User: The target is an ATP-cone domain-containing protein from Thermofilaceae, and the binder is an antibody Fv.

Target: MSQRASRRTCPQGYFVNKVADIIARGARLEELQAVALEIVVSEVHLRGLLEVSAEEGMREDVESFLEEIDRAKKMIYRAYRVFVSEAKRTRVVRWR

Starting design: VH: EVQLQQSGAELVKAGASVKLSCPASGLTLTNYLMHWVKQRPEQGLEWIGRIRPYTGETKFDPKFQGKATITADTSSNTAYLQLSSLTSEDTAVYYCARDISRSKTYWGQGTTLTVSS VL: DIQMTQSSSSFSVSLGDRVTITCKATEDVLLFLAWYQQKPGSAPRLLISGTSILQTGVPSRFSGSGSGKDYTLSITSLQTEDVATYYCQQYLNLPYTFGGGTKLEIK

Modelled complex:
Amino acid sequence: MSQRASRRTCPQGYFVNKVADIIARGARLEELQAVALEIVVSEVHLRGLLEVSAEEGMREDVESFLEEIDRAKKMIYRAYRVFVSEAKRTRVVRWR
Amino acid sequence: EVQLQQSGAELVKAGASVKLSCPASGLTLTNYLMHWVKQRPEQGLEWIGRIRPYTGETKFDPKFQGKATITADTSSNTAYLQLSSLTSEDTAVYYCARDISRSKTYWGQGTTLTVSS
Amino acid sequence: DIQMTQSSSSFSVSLGDRVTITCKATEDVLLFLAWYQQKPGSAPRLLISGTSILQTGVPSRFSGSGSGKDYTLSITSLQTEDVATYYCQQYLNLPYTFGGGTKLEIK
């Protein structure tokens, strides 16, 4: 379907890659929060573009990027829950 | 000019099924996620689920798994919510909405469902 | 599931008041927090998304703030048309969940 568009829409999602890098480095809470804020702002702007865009190609590109954002949100949520769970386990594990 | 003109009030017997409709005008459903939300007077707002009309993919709150079915018909530009095995707890107003909680969210006017015993 | 709690079910307010409505989540919602206004007989109206981003057409007397688990909606100089019920809602993770609502009533 998207064969004629051989540009950078292949799996090089900006947000997905950014979140994956943060996780690979041993994510800190502040880094997860910062990328979440960046996503919030970007999502609002991209949704606005969909409402004013007249061109079908631009609409498809924006929709693809919004889907990538949804994937990145899921990655952030799962990483955050693991981070919180590990922090609780470390604090609670006490030896006799 | 975007409008979600939900179907009219329904009175249905317990144990039966009902299918509520949300025809859209001024927008093409395939471009947007369509959500359904339940509201009871004392219980507030509950998200039921959503559909991506282009692919037919759905997601649901686990509480509504087996109770609710969400579909879309792109040829009629209409989203649907079907509720099965109705009980008095299903008596509520049901809203359809485009792109809930994000910019440019549009809501239908709601359909009142009353389940009689 | 992430649960949302609005501790006050109603406020008695006067015109011109500054009103603050609070919302608490059971988990950090990472700024994916929305506020809705609903008047009797009408569908909810989205006021704020992303914690603090006002929707088009929403008066500037509305503002949102917060982080982590704690979020607020503020109305400066309350107007008669602001008498309504206000809901917070998280949209970080499915299922999306709403607070129980806070109703503003004129004294």

How does this design sit on the target?

Model: It lies across the target's helices. Numbering runs sequentially along each chain, with HC and LC marking the antibody's heavy and light chains. The LC loops cover a largely hydrophobic surface that includes target Leu37, Val40, Val44, Tyr77 and Tyr80. The HC loops form salt bridges with target Glu43, Arg47, Glu51, Glu67 and Asp70. All structures and binding outcomes here are computed, not measured.

User: Would LC F32N make the antibody bind any differently from the starting design?

Model: Yes, more weakly, by prediction. LC Phe32 in CDR-L1 rests against target Ala36, Ile39, Val40 and Lys73. The variant has no reliable pose, but a small polar amide probably covers this greasy patch poorly. The starting design remains the parent sequence, which is replaced only when a trial improves on it.

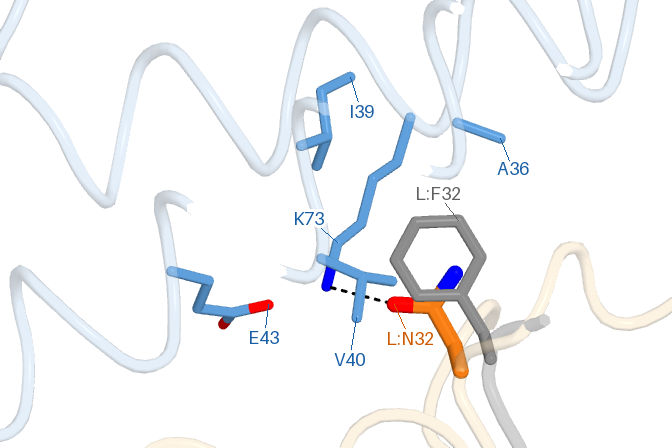
LC F32N near target Ala36, Ile39, Val40, Glu43 and Lys73, with the old side chain gray, the new one orange and target residues blue. Only one of the repeated predictions is pictured each time, with dashes for its possible hydrogen bonds; the text goes by what most predictions agree on, which may be fewer bonds.

User: Is HC D99N/LC Y91E likely to strengthen binding?

Model: No, it is predicted to weaken it. HC Asp99 in CDR-H3 pairs with target Arg47, and LC Tyr91 in CDR-L3 has a backbone hydrogen bond to target Lys73. The new geometry is uncertain, and losing either the charge or the ring could be responsible.

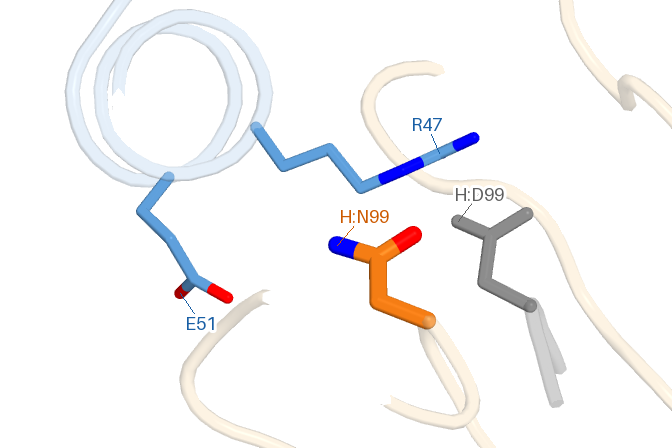
HC D99N beside target Arg47 and Glu51.

User: I need a binder at least as good as the parent sequence. Does LC I53V clear that bar?

Model: No, it is expected to fall short. LC Ile53 in CDR-L2 lies against target Val40 and Val44. Valine is one carbon smaller and may not reach them as well, though the variant cannot be placed with confidence.

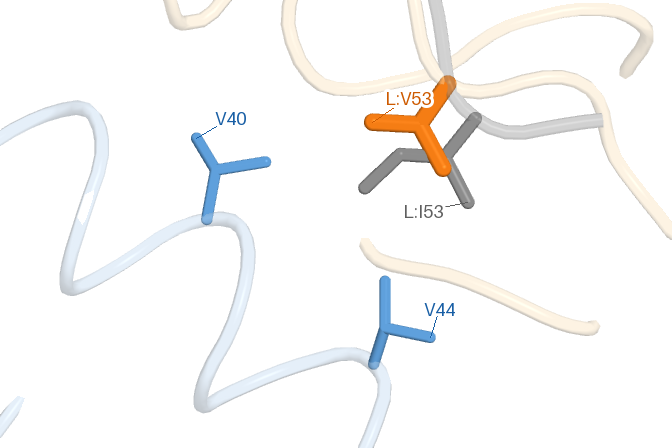
LC I53V beside target Val40 and Val44.

User: Is HC Y106W/LC Y96E a gain or a loss for binding?

Model: Seemingly a loss, as modelled. HC Tyr106 in CDR-H3 only grazes target Glu51, as LC Tyr96 in CDR-L3 does target Lys73. With no dependable new pose, these faint contacts leave the result unexplained.

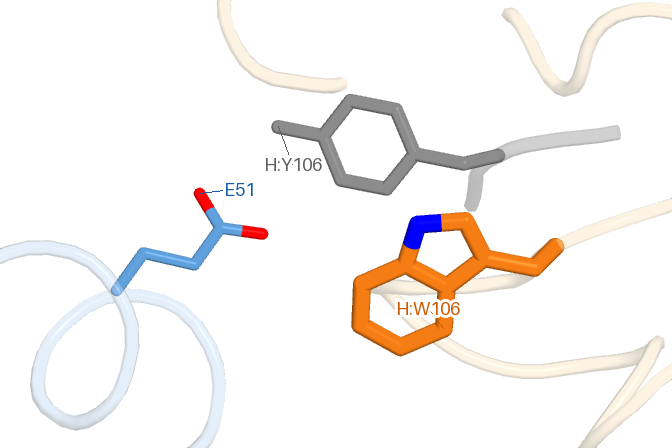
HC Y106W beside target Glu51.

User: Would HC R102D/HC S103M/LC L30T alter binding?

Model: Yes, predicted binding is far weaker. In CDR-H3, HC Arg102 forms salt bridges with target Glu43 and Asp70, while HC Ser103 brushes target Val44 and Arg47. LC Leu30 in CDR-L1 leans on target Tyr80. Putting an acid beside two acids is a plausible cause, but the three changes come together and yield no trustworthy structure.

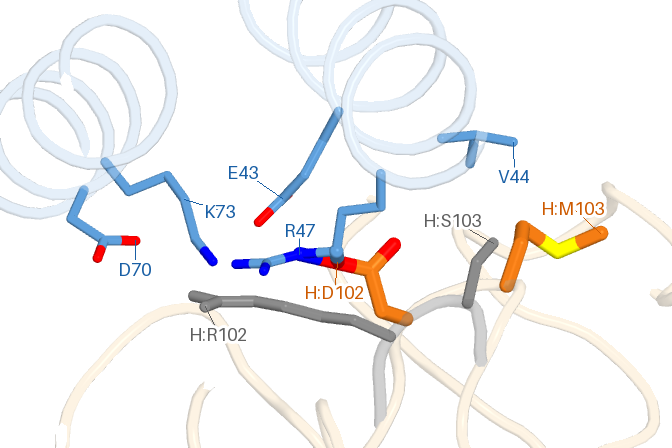
HC R102D/HC S103M among target Glu43, Val44, Arg47, Asp70 and Lys73.

User: Is LC L30I likely to strengthen binding?

Model: No, the prediction is weaker binding. Isoleucine is as large as leucine but branches nearer the backbone, which may spoil the fit against target Tyr80. The pose is unresolved, but hydrophobicity alone seems insufficient here.

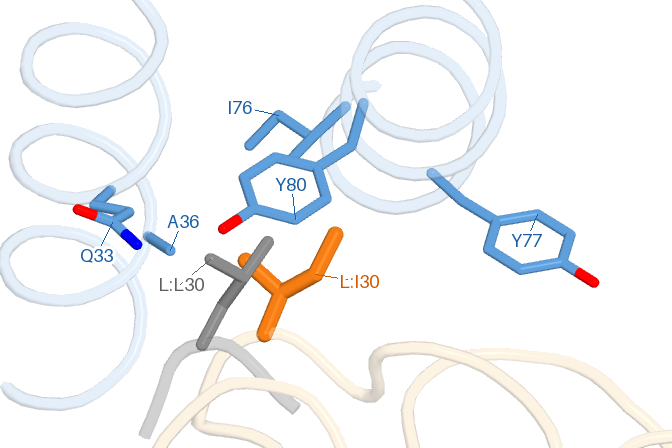
LC L30I near target Gln33, Ala36, Ile76, Tyr77 and Tyr80.

User: Does HC S101A/LC I53F at least match the parent sequence?

Model: Yes, and it is predicted to surpass it by a wide margin. HC Ser101 in CDR-H3 has no stable target contact, whereas alanine there makes a backbone hydrogen bond to target Arg47. LC Phe53 keeps the contacts with target Val40 and Val44, perhaps covering them more fully with its ring. Either change could drive the gain, and both enter the parent sequence.

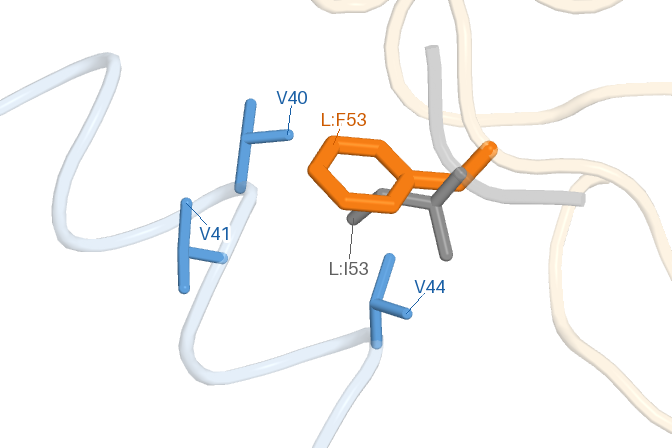
LC I53F beside target Val40, Val41 and Val44.

User: In your view, is HC I100N/LC L31F a gain or a loss?

Model: Seemingly neither; it computes as a wash. HC Asn100 in CDR-H3 adds a backbone hydrogen bond to target Arg47, and LC Phe31 in CDR-L1 meets target Leu37 as leucine does. Elsewhere, HC Arg102 loses its salt bridge to target Asp70 and LC Asp28 its hydrogen bond to target Tyr80, so gains and losses may cancel. The pair is not carried forward.

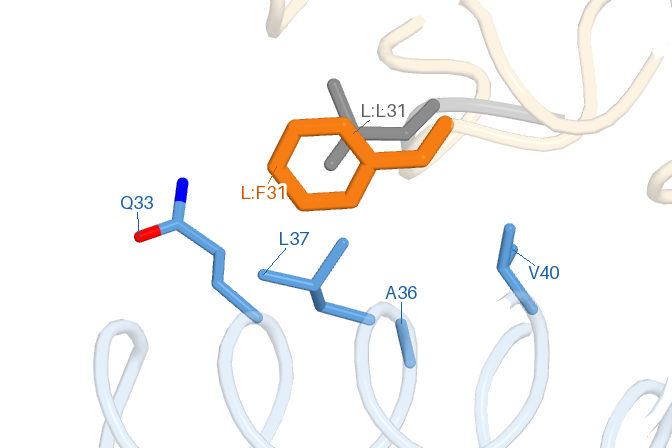
LC L31F near target Gln33, Ala36, Leu37 and Val40.

User: Would LC N93I bind any differently from the parent sequence?

Model: Yes, more strongly, as predicted by the model. LC Asn93 in CDR-L3 contacts target Tyr77, and isoleucine reaches target Lys74 as well. A nonpolar side chain probably suits the tyrosine ring and the lysine's hydrocarbon stem. This change joins the parent sequence.

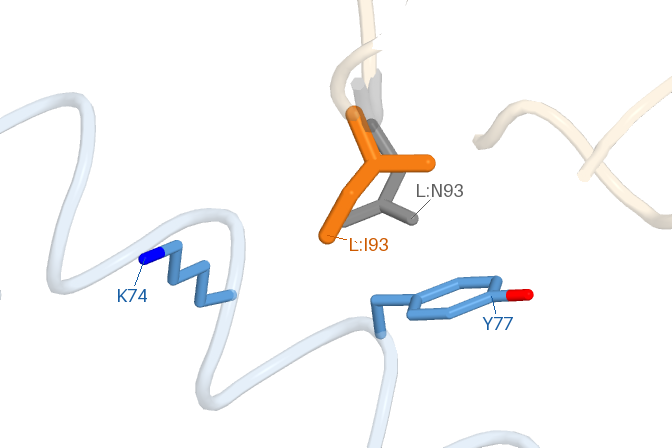
LC N93I beside target Lys74 and Tyr77.

User: Is HC S103D/LC G50D likely to strengthen binding?

Model: No, it is expected to weaken it greatly. HC Ser103 lightly contacts target Arg47, and LC Gly50 in CDR-L2 just reaches target Val40. Replacing glycine with a charged group beside that hydrophobic surface could be costly, but no clear pose emerges and neither change is tested alone.

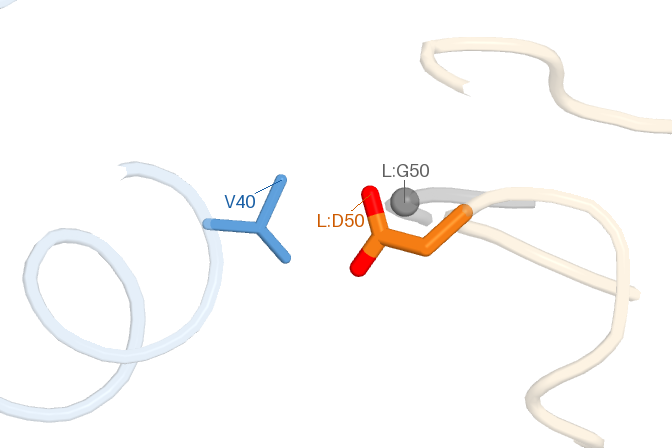
LC G50D beside target Val40.

User: Does LC Y91D clear the bar set by the parent sequence?

Model: No, its predicted binding falls short. Aspartate keeps the backbone hydrogen bond to target Lys73 and adds a salt bridge with it, but also sits near target Glu43. That repulsion, or the missing ring, may outweigh the new pairing.

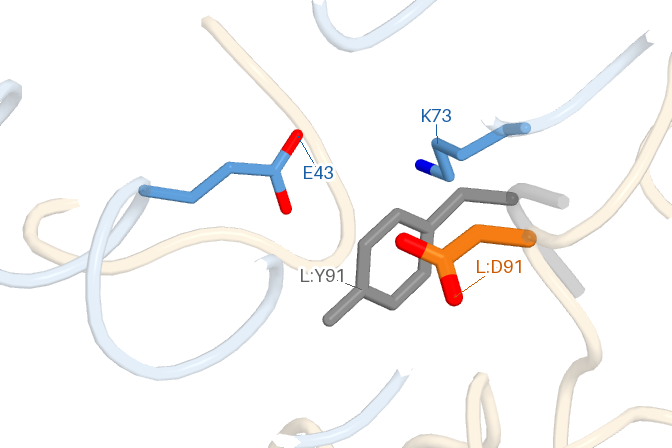
LC Y91D beside target Glu43 and Lys73.

User: Would you call LC L92N a gain or a loss?

Model: Seemingly a large loss, by prediction. LC Leu92 in CDR-L3 nestles against target Lys73 and Tyr77, which asparagine hardly reaches. HC Arg102 also loses its salt bridge to target Glu43. Leucine's nonpolar bulk probably helps seat the loop.

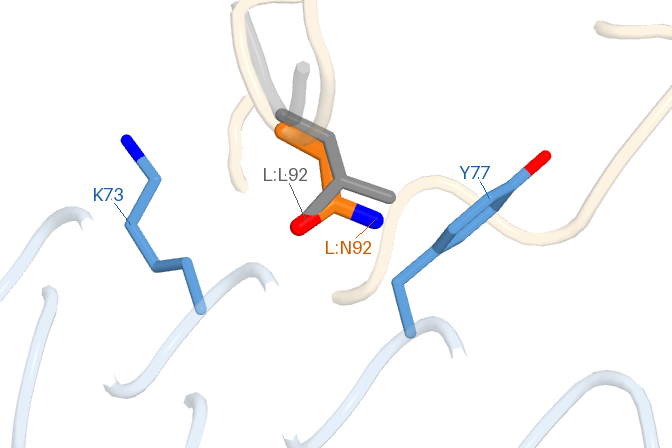
LC L92N beside target Lys73 and Tyr77.

User: Would HC Y54K/HC K104R/LC I93N make any difference to binding?

Model: Yes, modelled binding is weaker. HC Tyr54 in CDR-H2 lies against target Arg59 and hydrogen-bonds to it, whereas lysine merely skims target Glu60. HC Arg104 in CDR-H3 meets target Glu51 more closely than lysine does, but LC Asn93 gives up target Lys74. That reversion undoes an earlier gain and probably explains part of the drop.

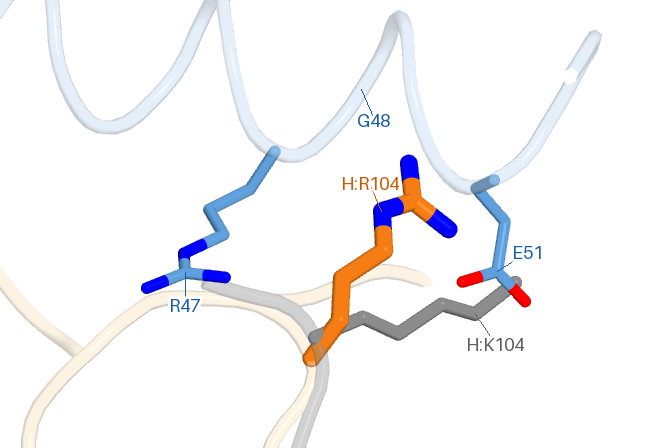
HC K104R near target Arg47, Gly48 and Glu51.

User: Is HC R52H/LC D28F likely to strengthen binding?

Model: No, it is computed to weaken it. HC Arg52 in CDR-H2 forms salt bridges with target Glu63 and Glu67, which histidine replaces with a hydrogen bond to Glu63. In CDR-L1, LC Phe28 still touches target Tyr80 but lacks aspartate's hydrogen bond. Both changes sacrifice polar interactions, and either could matter.

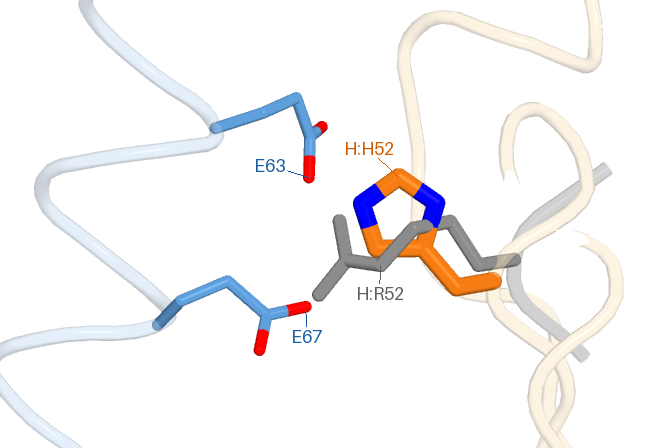
HC R52H beside target Glu63 and Glu67.

User: Is LC E27I at least as good as the parent sequence?

Model: No, it is predicted to fall far short. LC Glu27 in CDR-L1 hydrogen-bonds to target Tyr77 and forms a salt bridge with target Arg81. Isoleucine touches both, plus target Tyr80, but nonpolar contact apparently cannot replace the carboxylate's bonds.

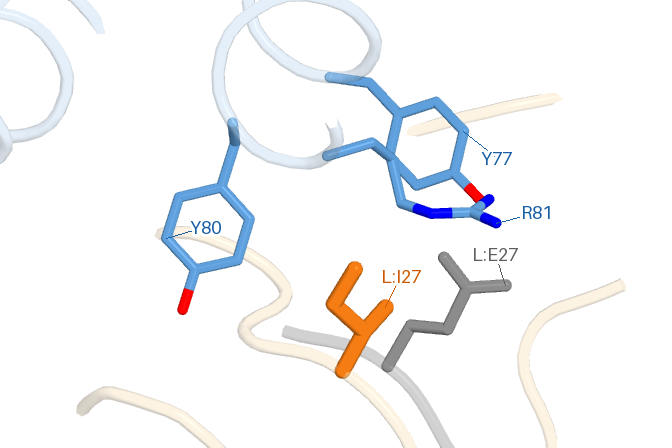
LC E27I near target Tyr77, Tyr80 and Arg81.

User: Is HC Y32D a gain or a loss?

Model: Seemingly a loss, as computed. In the parent sequence, HC Tyr32 in CDR-H1 rests on target Glu55 and hydrogen-bonds to it. Aspartate loses that contact and lies near target Glu63, where like charges probably repel.

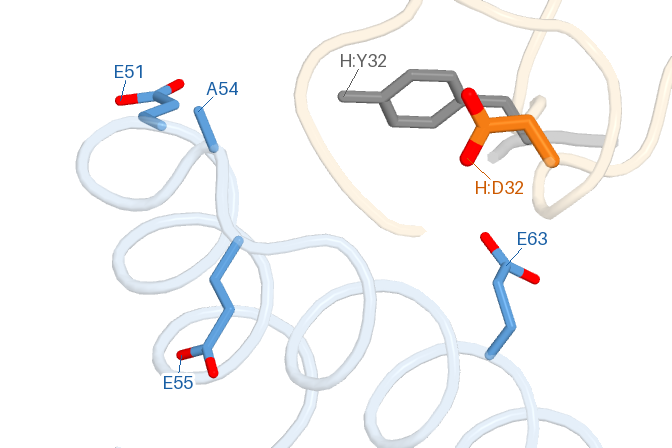
HC Y32D near target Glu51, Ala54, Glu55 and Glu63.

User: Would HC I100N/LC L30F/LC L31F bind any differently from the parent sequence?

Model: Yes, more strongly, according to the prediction. Where LC Leu30 contacts only target Tyr80, phenylalanine also reaches target Leu29, Leu32, Gln33, Ala36 and Ile76. LC Phe31 extends from target Leu37 to Gln33 and Ala36, while HC Asn100 just brushes target Arg47. The gain comes even though HC Arg102 loses its salt bridges to target Glu43 and Asp70.

Since the other two changes together are neutral on an earlier parent sequence, the likeliest cause is LC Phe30 filling a hydrophobic hollow, possibly with their help. All three are carried forward.

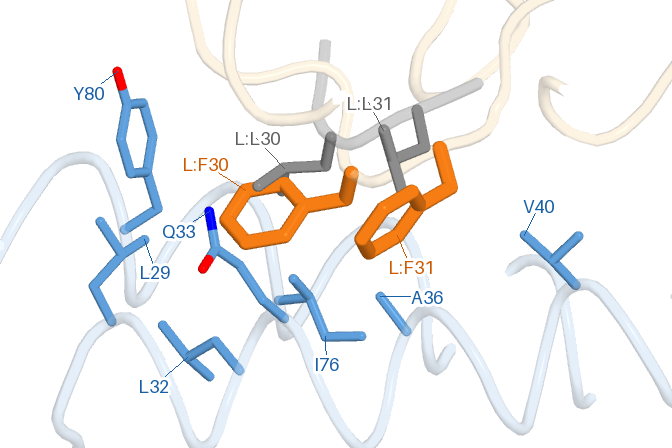
LC L30F/LC L31F among target Leu29, Leu32, Gln33, Ala36, Val40, Ile76 and Tyr80.

User: Is HC N100E likely to strengthen binding?

Model: No, it is predicted to be about neutral. A glancing contact with target Arg47 gives way to an equally faint one with target Leu50, suggesting that this side chain contributes little. The parent sequence keeps asparagine.

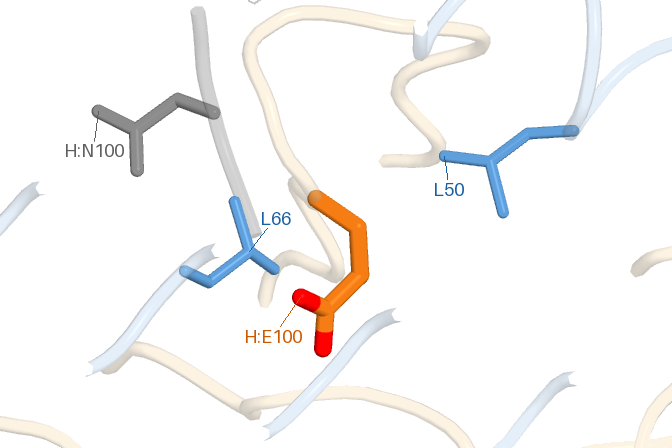
HC N100E near target Leu50 and Leu66, with the old binder laid onto the new pose.

User: Which design comes out best overall?

Model: The one carrying HC I100N/HC S101A/LC L30F/LC L31F/LC I53F/LC N93I. Its predicted binding is far better than the starting design's, and its interface is modelled with confidence.

Final design: VH: EVQLQQSGAELVKAGASVKLSCPASGLTLTNYLMHWVKQRPEQGLEWIGRIRPYTGETKFDPKFQGKATITADTSSNTAYLQLSSLTSEDTAVYYCARDNARSKTYWGQGTTLTVSS VL: DIQMTQSSSSFSVSLGDRVTITCKATEDVFFFLAWYQQKPGSAPRLLISGTSFLQTGVPSRFSGSGSGKDYTLSITSLQTEDVATYYCQQYLILPYTFGGGTKLEIK

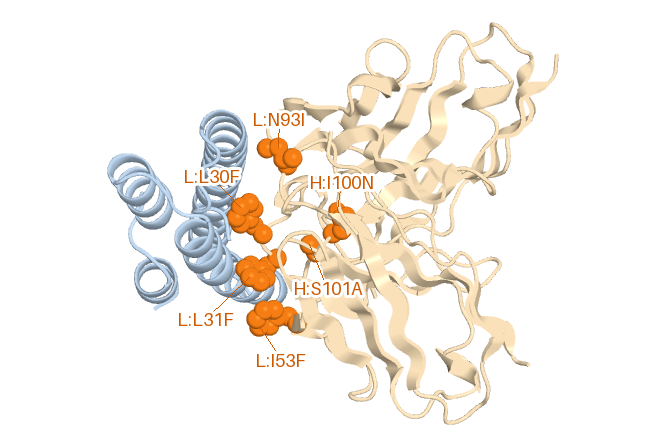
The whole final complex, with the target pale blue, the binder pale orange and side chains that differ from the start as orange spheres.

User: What does this target want from a binder?

Model: The predictions favor large nonpolar LC side chains along its helices. That means phenylalanine at LC 30 between target Leu32, Ala36 and Tyr80, at LC 32 over target Ile39 and Val40, and probably at LC 53 over target Val40, Val41 and Val44. LC 31 seems to accept leucine or phenylalanine, while LC Leu92 and Ile93 suit target Tyr77 and the nearby lysines.

Around that core, they favor matched charges, most clearly LC Glu27 with target Arg81. The best design also pairs HC Arg52 with target Glu63 and Glu67, HC Arg98 with target Glu51, and HC Asp99 with target Arg47, though no trial isolates those pairs.

They disfavor smaller or polar replacements in the hydrophobic core, trading LC Glu27's bonds for nonpolar contact, and adding acids near the target's own, as at HC 32 and LC 91.